# Substitutions at the interface of a minibinder and DmsD

The target was DmsD from Hafnia, a proofreading chaperone of the Tat protein export pathway.

Target sequence: MNGYSLISAATPCEQQTVATALSRSLAAGEWEETLRDFTERYPYQDVLAWIVNFPLDETPESQRCLNDMRRWIAKPDEDLRRQIFTQAQTIGFSHVVGALGLSLFWSQGSMTAAELEPVYPQPHLSGLMLLCALKLLCSELAADDTLPQGAHRLLSHWFGQQSQSQQGSMSWDNLPLA

Starting minibinder, 68 residues: MSKLEEELIKEVNRLIEENSDNPRVRKALALLRIHLRGIGNIFEFLDDEEEVEEAMIYMFKKLKRYAK

Computed backbone of the complex, before any changes:
Amino acid sequence: MNGYSLISAATPCEQQTVATALSRSLAAGEWEETLRDFTERYPYQDVLAWIVNFPLDETPESQRCLNDMRRWIAKPDEDLRRQIFTQAQTIGFSHVVGALGLSLFWSQGSMTAAELEPVYPQPHLSGLMLLCALKLLCSELAADDTLPQGAHRLLSHWFGQQSQSQQGSMSWDNLPLA
Amino acid sequence: MSKLEEELIKEVNRLIEENSDNPRVRKALALLRIHLRGIGNIFEFLDDEEEVEEAMIYMFKKLKRYAK
Repeated sequence: MNGYSLISAATPCEQQTVATALSRSLAAGEWEETLRDFTERYPYQDVLAWIVNFPLDETPESQRCLNDMRRWIAKPDEDLRRQIFTQAQTIGFSHVVGALGLSLFWSQGSMTAAELEPVYPQPHLSGLMLLCALKLLCSELAADDTLPQGAHRLLSHWFGQQSQSQQGSMSWDNLPLA
Repeated sequence: MSKLEEELIKEVNRLIEENSDNPRVRKALALLRIHLRGIGNIFEFLDDEEEVEEAMIYMFKKLKRYAK
């Protein structure tokens, strides 16, 4: 009786299968389900690392928070995690960067002050808040177009596509093979 | 926001006033309030209201313990 492999990295064939499934969901107009499936199929840490480097809000407050998030991802530090939480609260949790900061804070470590007994969030909260941040960004990227097109633009950055397809297809035919 | 979030925030605010002379309890309750508001923002973006409400109740129960 064996559990599944603990190796989480997808093979190139498995990545193509996921990309095809997500592309079909977007072609059907299911942008919200597509983003949820995306966050559930890929490792949280990989998605977080990718999105904090996405072209996001240029305000000084947001850029300071994003820089601290990048530093934390490179070398986790408890004081930095708590600083990111304070920044995210000030920015606001309904803002993309604020939502990302809260997601990061919930992803590891206690919610309480250092002198209090630790209290850990439910394991799924960080992923749900990351999904909220992606939905907010999707709306921004859609602009005057449809939300499925916004989601396609967002996920094209993840899959390595350079722009929306001009052929009317929402596929990622040129996926990078690792 | 949700009716549950409003009720829980109201209760936290009342507990903060009842414990205004206890810095440890005030700090825990202030953190609870912030986290409840953070979870509450998830409602605006997700279809699964029950999951979010369960998360709020869980958070409230865990952090309220410091209010005693």

The site on DmsD combined a largely hydrophobic helical surface, including F85, W106, M129 and C132, with loop residues such as F93, M111 and V119. The binder met it mainly through its second and third helices. All structures and binding effects described here were computed, and none was measured in a laboratory.

Each trial made substitutions in the current lead, initially the starting design. Substituted residues belong to the binder, and their contact partners to the target.

## Trial 1: L31K

L31, in helix 2, rested against target T112. After L31K, the predicted affinity was lower, and the substitution was dropped. The lysine only grazed F85, M111 and A113, so it may have brought a charge to the interface without a compensating partner.

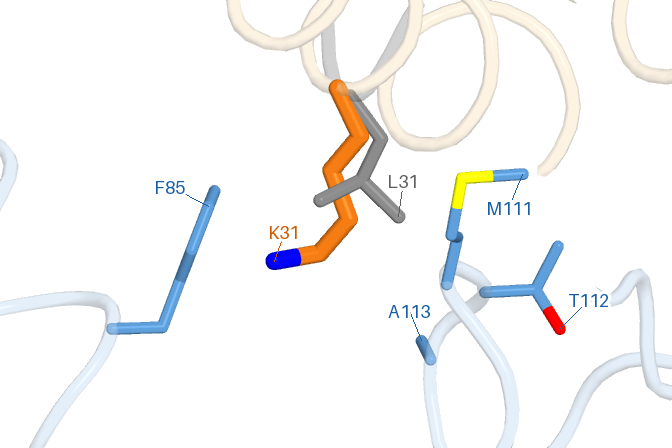
L31K beside target F85, M111, T112 and A113, with the old side chain gray, the new one orange and target residues blue. Here and below, any dashes link polar atoms that lie close in one sampled model; only those that persist from model to model count as bonds in the text.

## Trial 2: I42S, E44L and D48K

In helix 2, I42 lay against M129 and C132, while E44 had no consistent partner. Loop residue D48 brushed R36. For this variant, the modelled strength of binding shrank, and the current lead stayed. S42 scarcely reached M129 and C132, and neither L44 nor K48 engaged the target. Lost hydrophobic packing at 42 was a plausible cause, though it was not isolated.

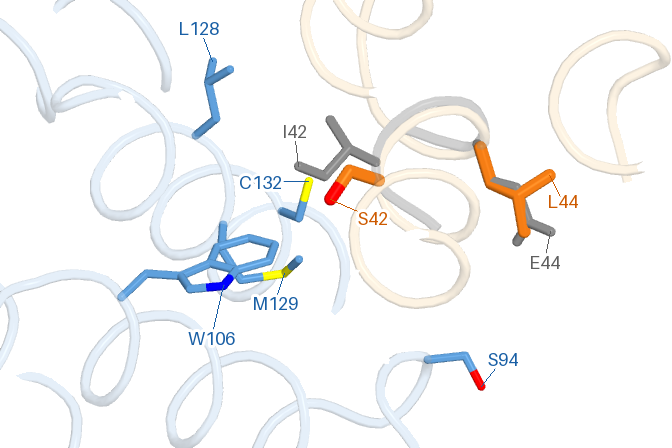
I42S and E44L, with target W106, L128, M129 and C132.

## Trial 3: I39V, E44V and F45W

Along helix 2, I39 touched W106 and L125, E44 was unengaged, and F45 met C132 and L136 while forming a backbone hydrogen bond to K135. The prediction was that these substitutions left binding about as tight, and they were not kept. V39 lost L125, V44 remained unengaged, and W45 added packing against K135. Gains here and elsewhere may have offset the loss.

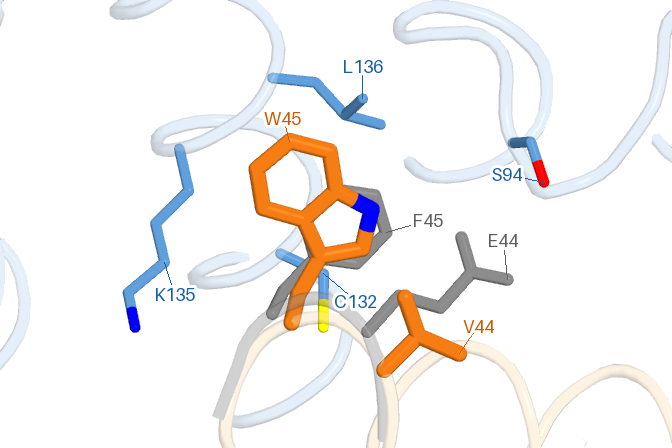
F45W and E44V, with target S94, C132, K135 and L136.

## Trial 4: I34K, F45K and A55L

I34, in helix 2, sat against F85, Q89 and F93, and F45 against C132 and L136. A55, in helix 3, skimmed Q122 and L125. After these substitutions, the predicted affinity was far lower, and the variant was discarded. It could not be placed reliably on the target, so its contacts were unknown. Putting lysines on two largely nonpolar patches was a likely liability.

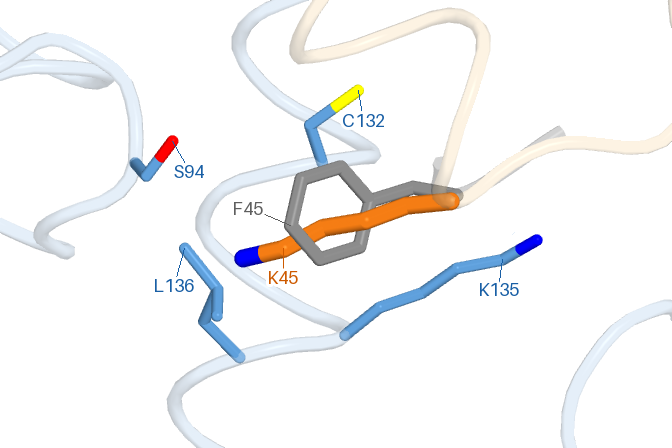
F45K, with the variant laid onto the earlier design's pose beside target S94, C132, K135 and L136.

## Trial 5: I42F, L46W and E51N

I42 contacted M129 and C132, loop residue L46 touched L128 and L131, and E51 of helix 3 also leaned on L128. For this variant, the computed strength of binding shrank sharply, leaving the current lead in place. F42 additionally reached F93, A99 and L136, W46 met L128 and C132, and N51 hydrogen-bonded to H124. Binder F45 lost C132. The contacts did not explain so large a decline, although the bulkier rings may have crowded the interface.

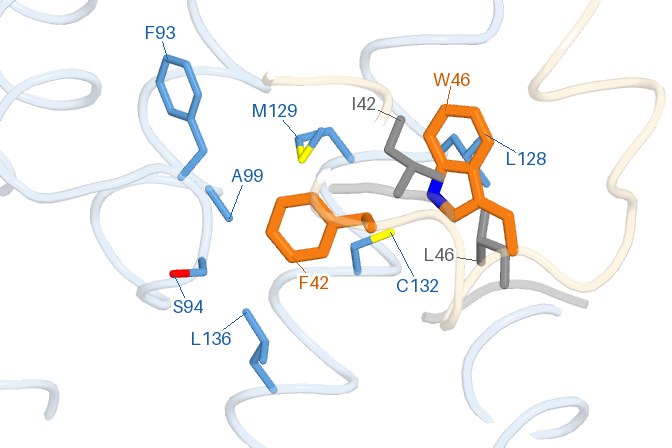
I42F and L46W among target F93, A99, L128, M129, C132 and L136.

## Trial 6: R24M, I34N and F45W

In helix 2, R24 touched L116, I34 covered F85, Q89 and F93, and F45 met C132 and L136. The substitutions were expected to leave the binder holding less tightly, and were set aside. M24 and W45 both broadened their contacts, whereas N34 hydrogen-bonded to Q89 but lost both phenylalanines. Since W45 had appeared in trial 3 without net harm, suspicion fell more on the polar N34, though M24 could not be excluded.

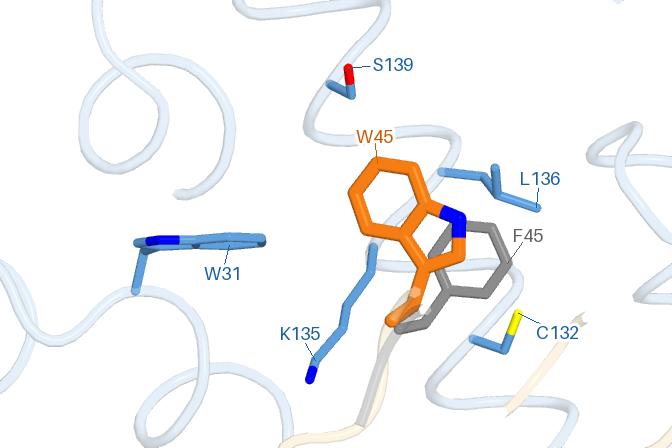
F45W with target W31, C132, K135, L136 and S139.

## Trial 7: L31E and Y58F

L31 lay against T112, and Y58, in helix 3, against Q122. After L31E and Y58F, the predicted affinity was higher, and this variant became the current lead. E31 formed a salt bridge with R82 and packed against F85, while F58 kept Q122. The nearby arginine could explain why glutamate fared better than lysine at 31, but this trial did not separate the two substitutions.

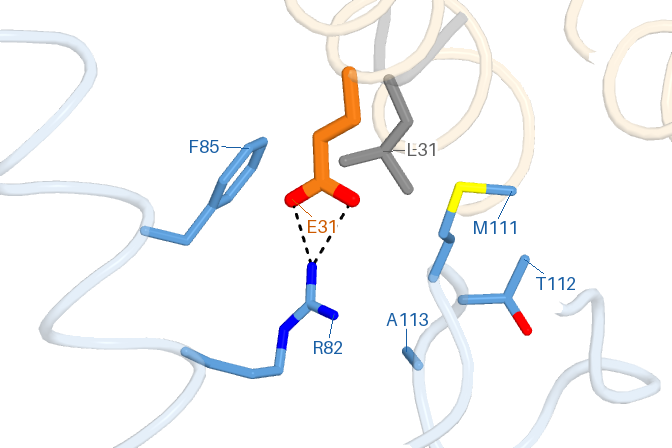
L31E with target R82, F85, M111, T112 and A113.

## Trial 8: I42M

In the current lead, I42 nestled among W106, L128, M129 and C132. For the I42M variant, the modelled strength of binding grew, and the substitution was carried forward. Methionine kept those partners and added L125. Its flexible, unbranched chain probably fitted this hydrophobic surface better than isoleucine did, a reading consistent with the poorer variants carrying small serine or rigid phenylalanine.

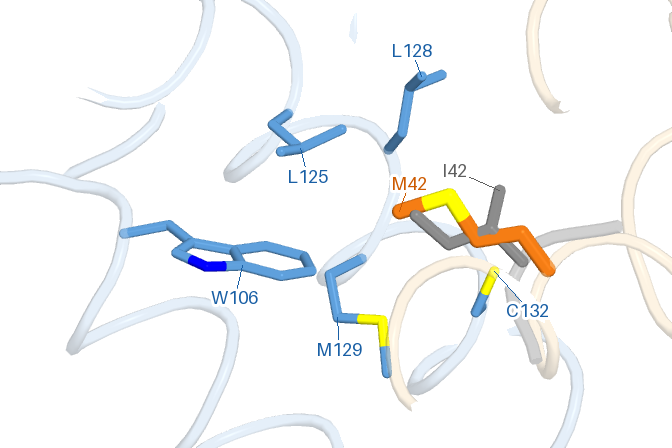
I42M among target W106, L125, L128, M129 and C132.

## Trial 9: I34V and Y66R

I34 touched F85, Q89 and F93. Y66, in helix 3, lay along T112, L116, E117 and V119 and hydrogen-bonded to the E117 backbone. As modelled, the pair left binding about as tight, and neither was adopted. V34 preserved the isoleucine's partners, suggesting that a smaller hydrophobic residue sufficed. R66 kept only E117 and V119, so the tyrosine's wider contacts may have contributed little.

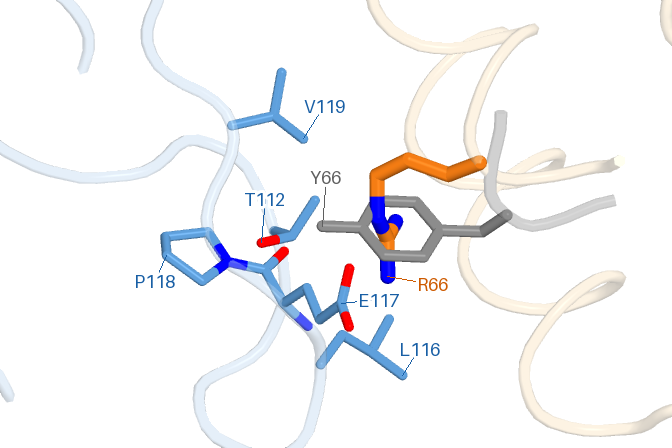
Y66R beside target T112, L116, E117, P118 and V119.

## Trial 10: H35W

H35, in helix 2, was surrounded by F85, F105, W106 and M111, and hydrogen-bonded to W106. After H35W, the computed affinity was much lower, so histidine stayed. The tryptophan retained the other partners but lost both packing and hydrogen bonding with W106. This pocket apparently suited a compact ring able to accept a hydrogen bond, which the larger indole could not replace.

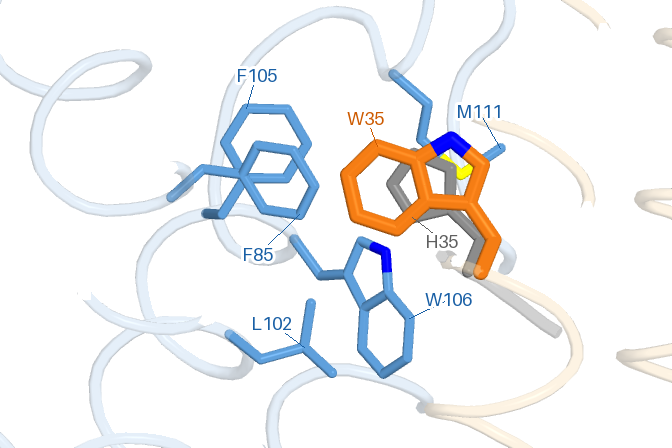
H35W among target F85, L102, F105, W106 and M111.

## Trial 11: K27Q, G38A and Y66V

In helix 2, K27 no longer had a stable partner, and G38 only brushed F93, L102, W106 and M129. Y66 still lay along the target loop around E117. Together, the substitutions were predicted to leave the binder holding more tightly, and all entered the current lead.

Q27 met L116, A38 packed against F93 and W106, and V66 hardly reached V119. Binder E31 exchanged its R82 salt bridge for a hydrogen bond to the A113 backbone. Alanine may have filled a small gap and steadied the helix, but no single substitution could be credited.

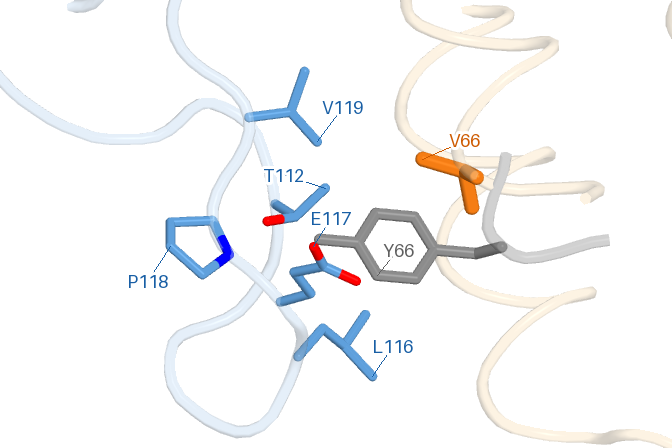
Y66V beside target T112, L116, E117, P118 and V119.

## Trial 12: E31L and H35G

E31 now touched T112 and A113, while H35 occupied its aromatic pocket. For this variant, the predicted strength of binding shrank greatly, and both substitutions were rejected. L31 rested on F85, and G35 kept only a faint contact with W106. Emptying the pocket was a likely cause, in keeping with trial 10, although losing the glutamate may also have mattered.

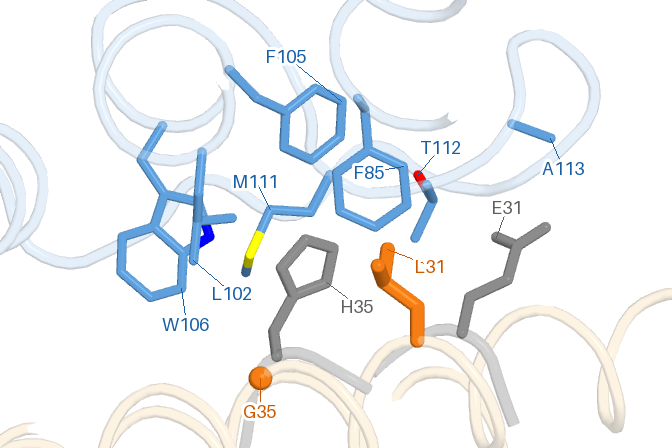
E31L and H35G, with target F85, F105, W106, M111, T112 and A113.

## Trial 13: A55Q, F58Y and K62Q

Along helix 3, A55 grazed Q122 and L125, F58 touched Q122, and K62 met V119 and hydrogen-bonded to the Y120 backbone. After these substitutions, the expected affinity was about the same, and the current lead was retained. Q55 hydrogen-bonded to Q122 and H124, and Y58 to the Y120 backbone. Q62 lost its bond there, and binder E51 lost a salt bridge with R36. The new polar contacts may merely have balanced these losses and the cost of shedding water.

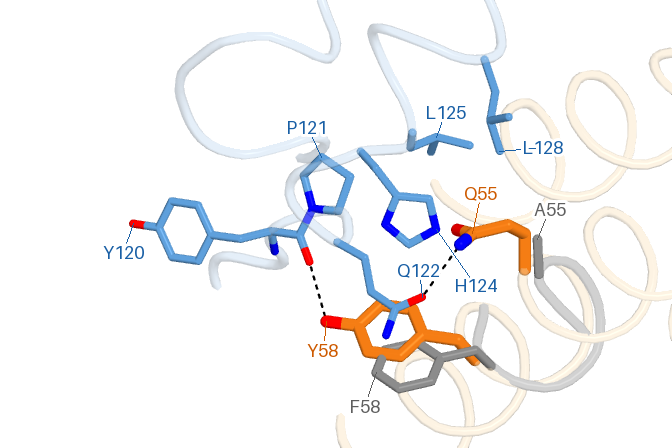
A55Q and F58Y, with target Y120, P121, Q122, H124, L125 and L128.

## Trial 14: F58Y

F58 leaned on Q122. For the F58Y variant, the modelled strength of binding persisted at about the same level, and phenylalanine stayed. Tyrosine made the same contact, so its hydroxyl seemed unimportant. This pointed to L31E as the more useful substitution in trial 7, although the surrounding sequence had since changed.

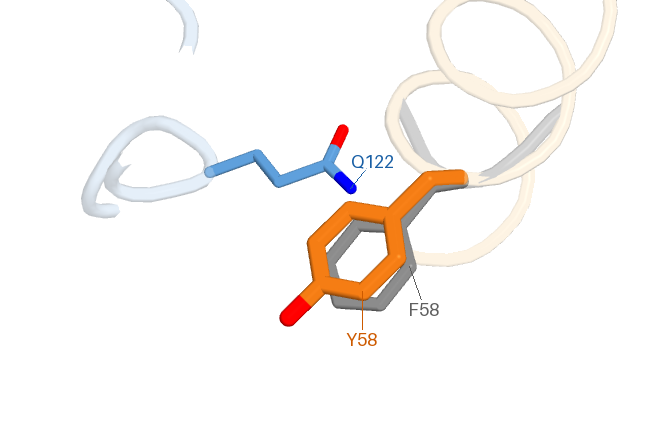
F58Y beside target Q122.

## Trial 15: N41M

N41, in helix 2, had no lasting target contact in the current lead. By prediction, N41M left binding about as tight, and it was not taken up. Methionine reached F93 and S94, but this packing may have been too exposed to add much.

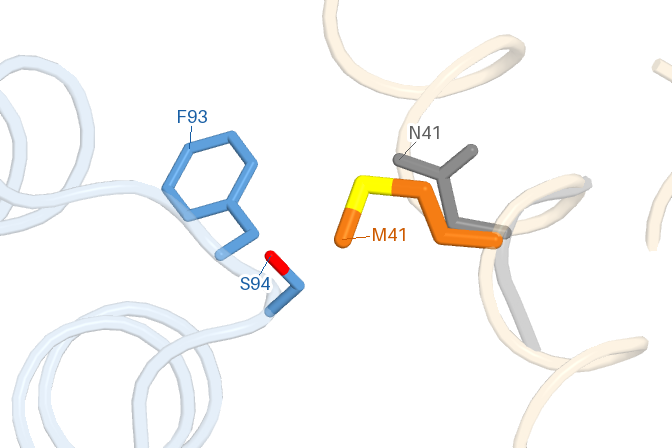
N41M beside target F93 and S94.

## The final design

The best design came from trial 11 and carried K27Q, L31E, G38A, I42M, Y58F and Y66V. It was predicted to bind far better than the starting design, with a confidently modelled interface.

Final sequence: MSKLEEELIKEVNRLIEENSDNPRVRQALAELRIHLRAIGNMFEFLDDEEEVEEAMIFMFKKLKRVAK

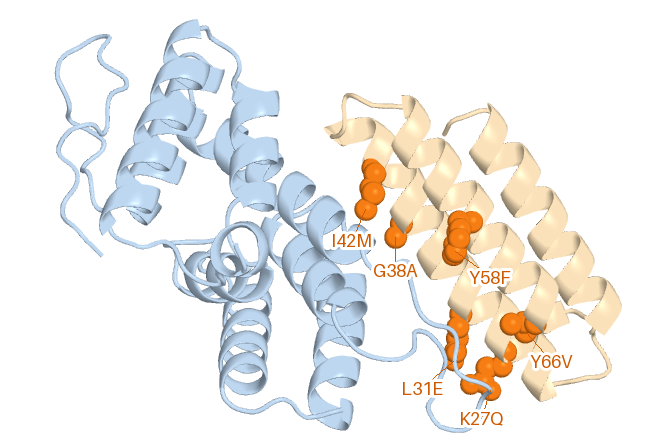
The final complex, with the target pale blue, the binder pale orange and side chains that differ from the start as orange spheres.

## What the predictions favored

The predictions favored an interface carried by binder helix 2. At its center were histidine at 35, hydrogen-bonded to target W106, and flexible, hydrophobic methionine at 42, against target W106, L128, M129 and C132. Single substitutions supported both choices. Less direct evidence favored glutamate at 31, alanine at 38, aliphatic residues at 34 and 39, and an aromatic ring at 45. Binder positions 41, 58 and 66 appeared more permissive.

The predictions argued against tryptophan at 35 and lysine at 31. Combined substitutions also cautioned against glycine at 35, serine at 42, polar residues at 34, lysine at 45, and bulky rings at 42 and 46 together. Additional contacts alone did not ensure tighter predicted binding, which seemed to depend more on side chains sized to fit the surface around target W106.